# Recognition of the transcriptional regulator BlaI by a minibinder

The site on the bacterial transcriptional regulator BlaI posed a problem of mixed chemistry. Its helices exposed aromatic and aliphatic side chains among charged groups, many of them arginines, so a partner had to cover nonpolar surface without leaving those charges buried and unpaired.

Target sequence: MFSPLEAEVMRVIWRKGSATVREVWLALRDDGKRLAYTTVMTVMVRLHEKGLLRRVKEGKGYRYFPTQPHETLLRRFAMAVVDRLVAVFGEPAVSYLAEIVAERRRR

Starting 64-residue minibinder: MKFTEAEKEIPLDWLDRQLSEFEEAKRRGEASRQDRIILMAIVIAAKDILGMTEETYRRYLRKL

Predicted complex (target, then binder):
Amino acid sequence: MFSPLEAEVMRVIWRKGSATVREVWLALRDDGKRLAYTTVMTVMVRLHEKGLLRRVKEGKGYRYFPTQPHETLLRRFAMAVVDRLVAVFGEPAVSYLAEIVAERRRR
Amino acid sequence: MKFTEAEKEIPLDWLDRQLSEFEEAKRRGEASRQDRIILMAIVIAAKDILGMTEETYRRYLRKL
Repeated sequence: MFSPLEAEVMRVIWRKGSATVREVWLALRDDGKRLAYTTVMTVMVRLHEKGLLRRVKEGKGYRYFPTQPHETLLRRFAMAVVDRLVAVFGEPAVSYLAEIVAERRRR
Repeated sequence: MKFTEAEKEIPLDWLDRQLSEFEEAKRRGEASRQDRIILMAIVIAAKDILGMTEETYRRYLRKL
């Protein structure tokens, strides 16, 4: 499972589209998190090593980008959930989910 | 449609946030029955998709 800090760092980068270590560090400070700069850098290097971030040189450091959009991963998960529910409850599960989603969006 | 272990963290984080928001809605008397049904179905399906520990699964169900 993501550490809470890993999750926050990913959310900052997705929101910004890309970020340097300093930009993430400043964003987290603005959210009230008093973290060492090297702690933030270590987390971003780990996320890069995991394949969740890519990076390119920018000045003396790197600019980090998500390797996949947040929407893409959530869409893949939603499809997997539907497949699992169909396996458990049968094909009508698709229609039931569609109805429930439609009702939720009207509210 | 397999997730790497790192990739699983993203929907798990999203689900954790949805359950926390639902729990807050319950405290305010604002929780909808439709939201509970949707979240219950997602948690049940996600157990195997995301490789939840039994502890995490039970913790999530308690929030509903």

The structures and the direction of every binding change were predicted by computation, and none was confirmed by measurement. Each variant was built on the best design up to that point, called the parent.

## K2A and L12N

Binder Lys2 made a backbone hydrogen bond to target Arg76, and binder Leu12 rested against target Met1. The K2A/L12N variant was predicted to bind about as well as the parent, which was retained. Ala2 only grazed Arg76, and Asn12 found no lasting partner, suggesting that neither original side chain contributed much.

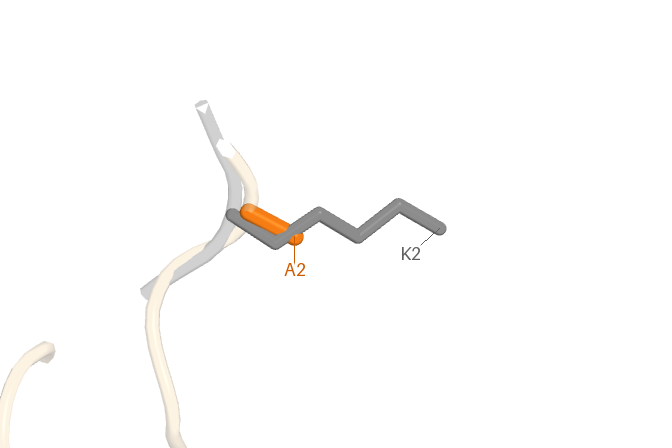
K2A is shown with the old side chain gray and the new one orange; target residues, blue in close-ups, are too distant to appear here. In every panel, a dashed line is a polar contact in that particular model; the text goes by what most predictions agree on, which may be fewer bonds.

## L50M

Leu50, in the binder's second helix, lay against target Phe77. When binding was modelled for L50M, the variant held about as strongly as the parent and was not adopted. Met50 also met Phe77, so one flexible nonpolar side chain apparently could stand in for another.

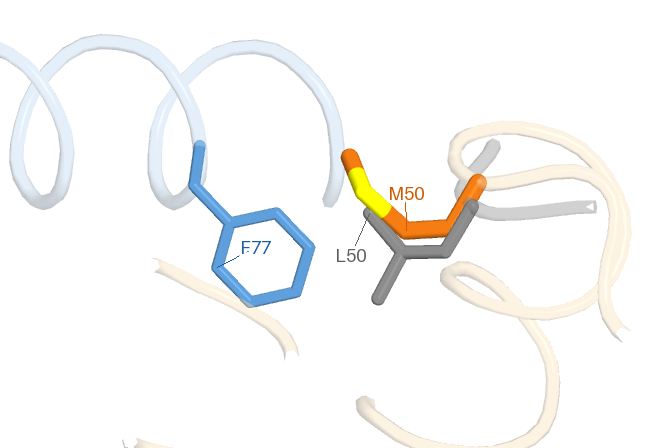
L50M is shown beside target Phe77.

## F3W and I38K

Binder Phe3, in the opening loop, touched target Arg76 and Phe77, while binder Ile38, in the second helix, touched target Ile100. The prediction for F3W/I38K was a loss of binding, and the parent stayed. No reliable bound arrangement emerged. Either the larger ring or a charge facing Ile100 could have been responsible.

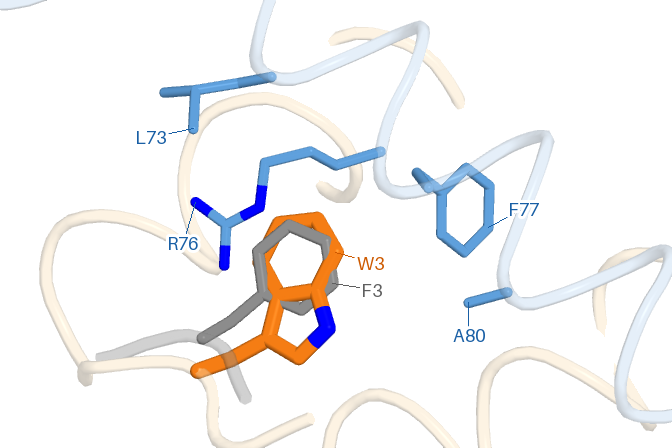
F3W is shown with target Leu73, Arg76, Phe77 and Ala80.

## D13H and R17E

In the binder's first helix, Asp13 formed a salt bridge with target Arg11, while Arg17 pressed a like charge against that same residue. D13H/R17E strengthened predicted binding, and the variant became the parent. His13 settled against target Phe2 and Ala7, Glu17 had no steady partner, and binder Ile44 reached target Phe89. Relief of repulsion and new packing plausibly outweighed the lost bridge, although neither replacement was tested alone.

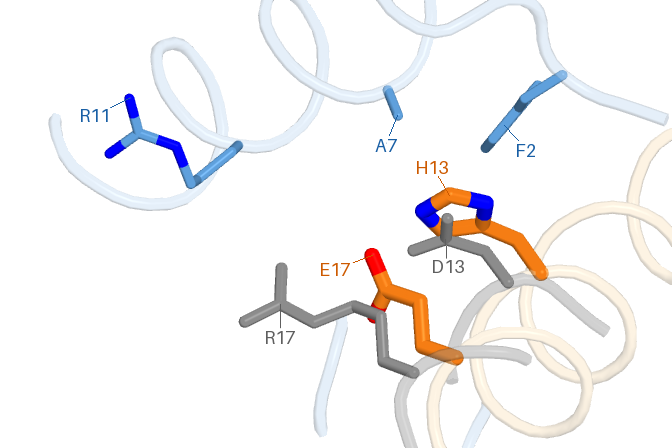
D13H and R17E are shown with target Phe2, Ala7 and Arg11.

## E7Q and I10M

Binder Glu7 hydrogen-bonded to target Gln68, touched Leu73 and paired with Arg76. A helical turn away, binder Ile10 lay among target Phe2, Trp14 and Leu73. For computed binding, E7Q/I10M was severely detrimental, and it was discarded. The binder could not be placed with confidence. Glutamine cannot form a salt bridge and methionine lacks isoleucine's compact branching, so either might have loosened this region.

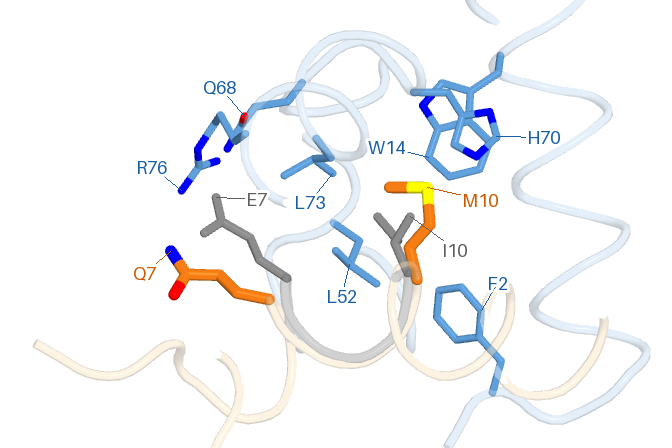
E7Q and I10M are laid onto the parent's pose, near target Phe2, Trp14, Gln68, Leu73 and Arg76.

## M1Q and A6Q

Binder Met1 touched target Arg76 and Met79, and binder Ala6 sat against target Lys50 and Leu52. Carrying M1Q/A6Q, the binder was expected to attach far less firmly, so the parent stood. Its position on the target was uncertain. Glutamine may have been too large for the alanine's space, though a cost from losing methionine could not be excluded.

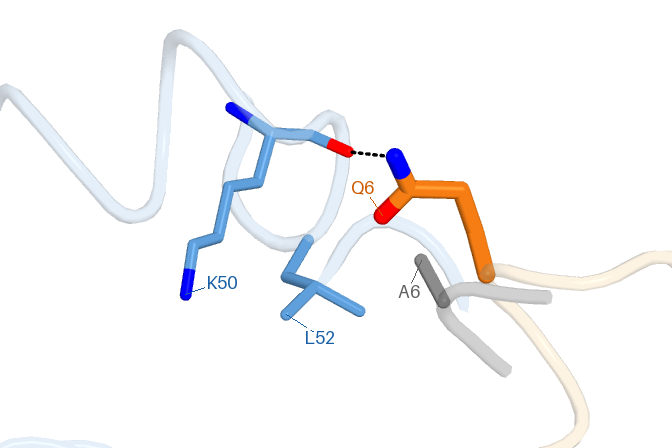
A6Q is shown with target Lys50 and Leu52.

## D48E and L50Y

Binder Asp48 formed a salt bridge with target Arg84, near the contact between binder Leu50 and target Phe77. The D48E/L50Y variant was predicted to bind far worse and was dropped. No dependable complex was obtained. The longer acid might have misaligned the ion pair, or the rigid tyrosine ring might not have fitted where methionine had.

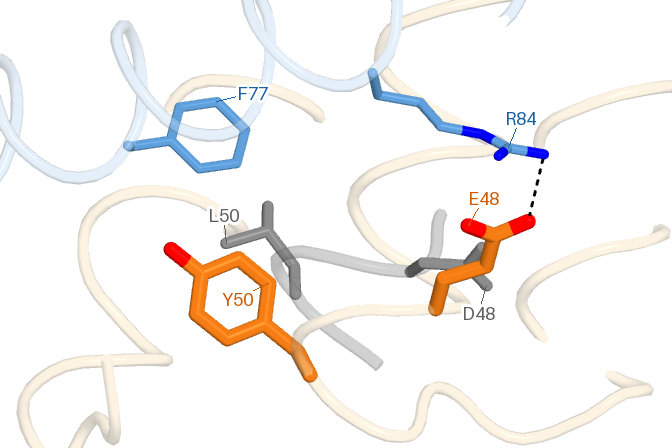
D48E and L50Y are shown with target Phe77 and Arg84.

## M1V and A45F

Binder Met1 lay against target Arg76 and Met79, while Ala45, in the binder's second helix, faced target Val81, Arg84 and Leu85. Assessed computationally, M1V/A45F bound far less strongly than the parent, which was kept. The bound geometry was unresolved. Crowding by a phenyl ring between close helices seemed likely, but its effect was not separated from that of M1V.

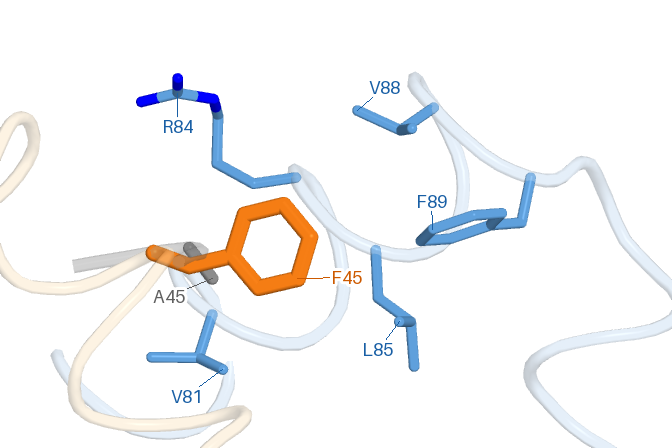
A45F is shown with target Val81, Arg84, Leu85, Val88 and Phe89.

## F3V and E9D

Binder Phe3 covered target Arg76 and Phe77. Binder Glu9 lay along target Met1 and Phe2, hydrogen-bonding to the latter's backbone. The forecast for F3V/E9D was a large loss of binding, and the pair was set aside. No trustworthy contacts could be assigned. Both replacements shortened side chains, perhaps leaving their partners out of reach.

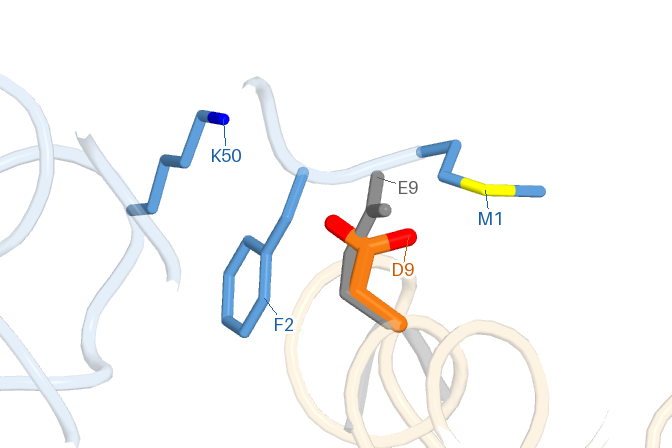
E9D is laid onto the parent's pose, with target Met1, Phe2 and Lys50.

## F3W and D16N

Binder Phe3 contacted target Arg76 and Phe77, and binder Asp16, in the first helix, touched target Met1. F3W/D16N greatly weakened predicted binding and was not retained. The model gave no convincing placement. Both variants containing F3W had now fared poorly, which cast suspicion on the bulkier indole without isolating it.

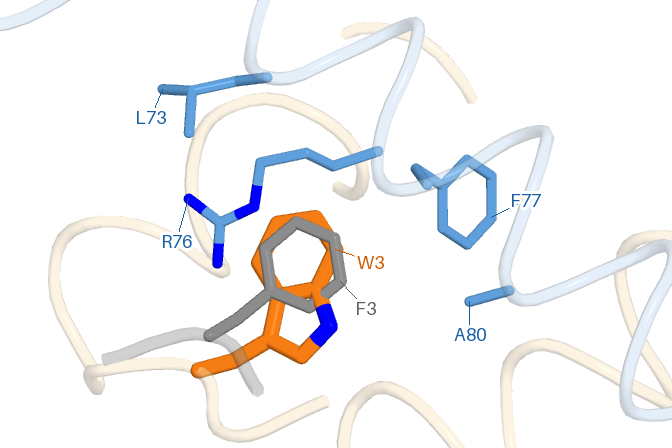
F3W is shown among target Leu73, Arg76, Phe77 and Ala80.

## Q34P and A45G

Gln34, early in the binder's second helix, touched target Ile100 and hydrogen-bonded to Arg107; binder Ala45 met target Val81, Arg84 and Leu85. As far as modelled binding went, Q34P/A45G was beneficial, and both replacements passed into the parent.

Pro34 leaned on target Glu103 and Arg104, and binder Arg33 gained a salt bridge with Glu103, while Gly45 merely brushed the alanine's former neighbours. Proline is often tolerated near the start of a helix, and glycine frees space, so together they may have let the helix seat differently.

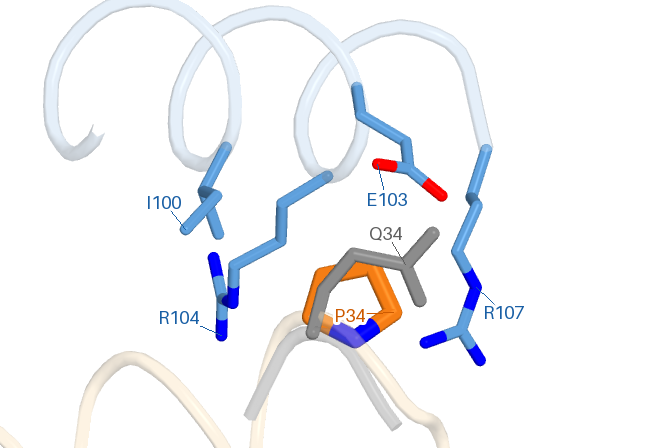
Q34P is shown with target Ile100, Glu103, Arg104 and Arg107.

## E9S

Binder Glu9 lay against target Met1 and Phe2, bonded to the Phe2 backbone and paired with Lys50, although it also approached the like charge of target Glu6. With E9S, the binder was expected to attach less firmly, so glutamate stayed. Ser9 kept only the packing against Phe2. The salt bridge, hydrogen bond and longer reach were apparently worth more than relief from repulsion.

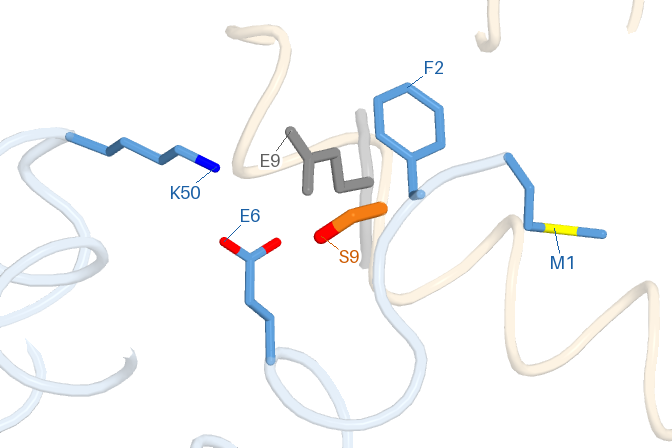
E9S is shown with target Met1, Phe2, Glu6 and Lys50.

## Y60A

Tyr60, in the binder's third helix, made only glancing contact with target Met1. The Y60A variant was predicted to bind about equally well, leaving the parent in place. Ala60 had no persistent target contact, consistent with a peripheral position.

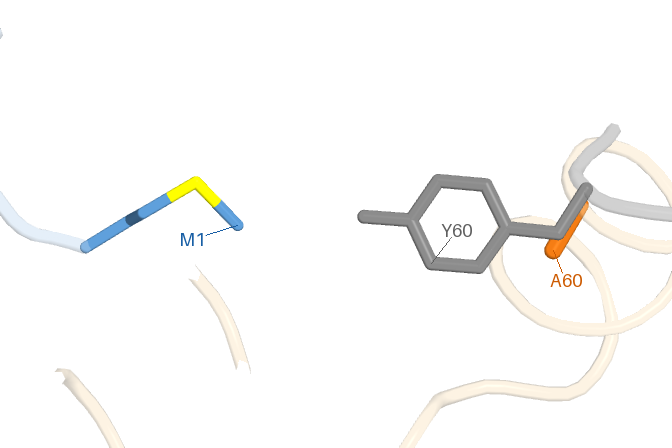
Y60A is shown with target Met1.

## L12A and G51D

Binder Leu12 touched target Met1, whereas Gly51, in a binder loop, had no regular partner. In the computed comparison, L12A/G51D bound about as strongly as the parent and was not taken forward. Neither new residue engaged the target steadily, and the leucine's contact again appeared dispensable.

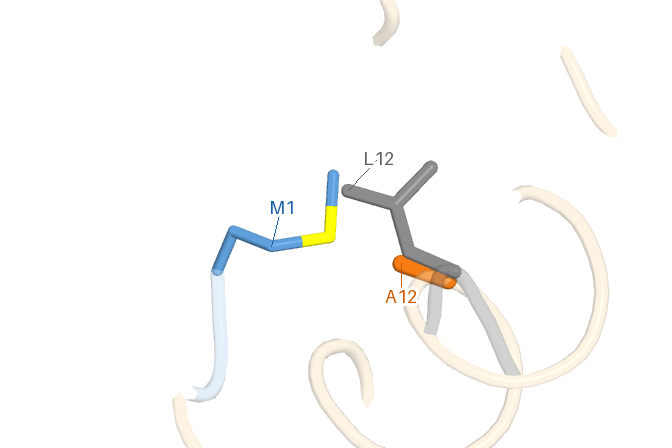
L12A is shown with target Met1.

## P11L

Pro11, within the binder's first helix, rested on target Phe77. The prediction for P11L was a large gain in binding, and this variant became the parent. Leu11 spanned target Leu73 and Phe77, binder Trp14 and Ile49 regained contact with Phe77, and binder Ile10 exchanged target Leu52 and Leu73 for Met10. Leucine probably covered the nonpolar patch more fully, and may also have steadied the helix by supplying the backbone hydrogen bond that proline cannot donate.

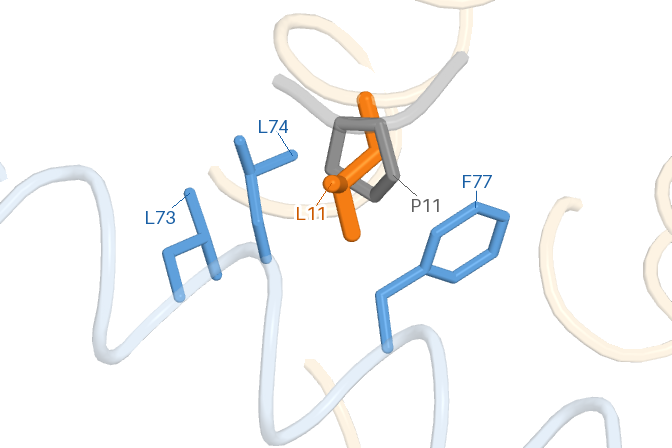
P11L is shown with target Leu73, Leu74 and Phe77.

## L11F and W14L

Binder Leu11 touched target Leu73 and Phe77, and binder Trp14 covered target Leu74 and Phe77. L11F/W14L weakened modelled binding and was rejected. Phe11 reached all three of those target residues, but Leu14 left the patch and only skimmed target Arg11. The added ring at position 11 seemingly did not make up for the missing indole.

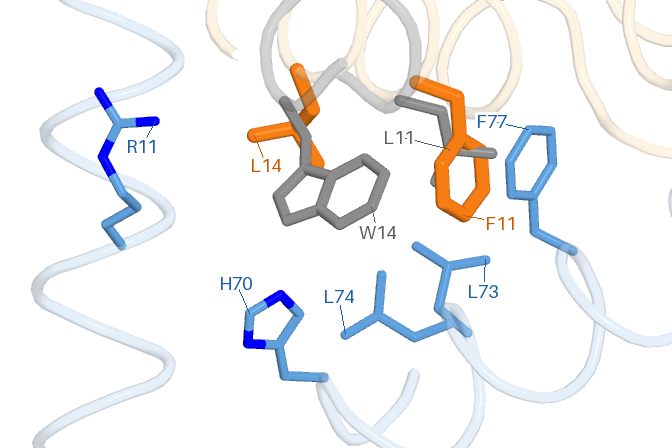
L11F and W14L are shown with target Arg11, His70, Leu73, Leu74 and Phe77.

## L11R and I49V

Binder Leu11 lay on target Leu73 and Phe77, and binder Ile49 on target Phe77, Ala80 and Val81. In terms of predicted binding, L11R/I49V was highly detrimental, and the parent remained. No bound orientation was well supported. A charge on the nonpolar patch was a plausible cause, possibly compounded by the smaller valine.

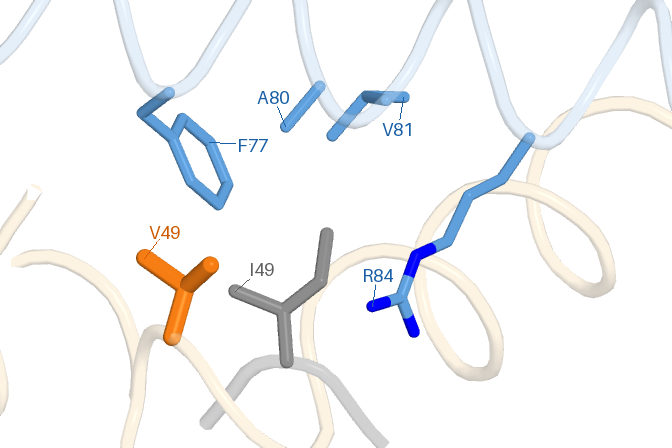
I49V is shown with target Phe77, Ala80, Val81 and Arg84.

## The design carrying P11L, D13H, R17E, Q34P and A45G

The best design overall combined these five replacements and was predicted to bind far better than the starting minibinder.

Final sequence: MKFTEAEKEILLHWLDEQLSEFEEAKRRGEASRPDRIILMAIVIGAKDILGMTEETYRRYLRKL

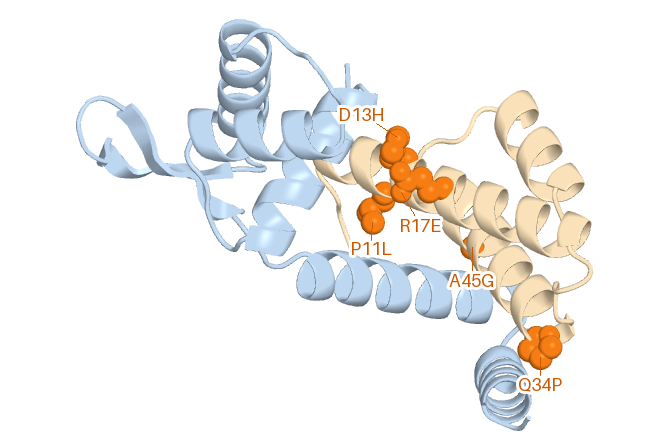
The whole final complex is shown with the target pale blue, the binder pale orange and the side chains that differ from the start as orange spheres.

## What the site asked of a binder

The predictions favored a nonpolar enclosure around target Phe77, supplied by binder Phe3, Leu11, Trp14, Ile42, Ala46, Ile49 and Leu50. Leucine at position 11 gave the only gain traceable to a single replacement, and position 50 accepted leucine or methionine. Packing extended through binder Ile10 and His13 to target Phe2, through binder Ile44 to target Leu85 and Phe89, and through binder Ile37 and Ile38 to target Ile100.

Around this core, the models favored acids facing the target's bases. In the final complex, binder Glu7, Glu9, Glu17, Asp35 and Asp48 paired with target Arg76, Lys50, Arg11, Arg104 and Arg84, respectively, although only Glu9 was tested alone. Small residues at binder positions 6 and 45 and proline at 34 also appeared suitable, while the replacements tried at 2, 12, 51 and 60 mattered little.

The predictions argued against shortening binder Glu9. Less certainly, because the evidence came from paired replacements, they also disfavored resizing binder Phe3, neutralizing Glu7, shrinking Trp14, adding bulk at positions 6, 45 or 50, and placing positive charge at 11, 17 or 38.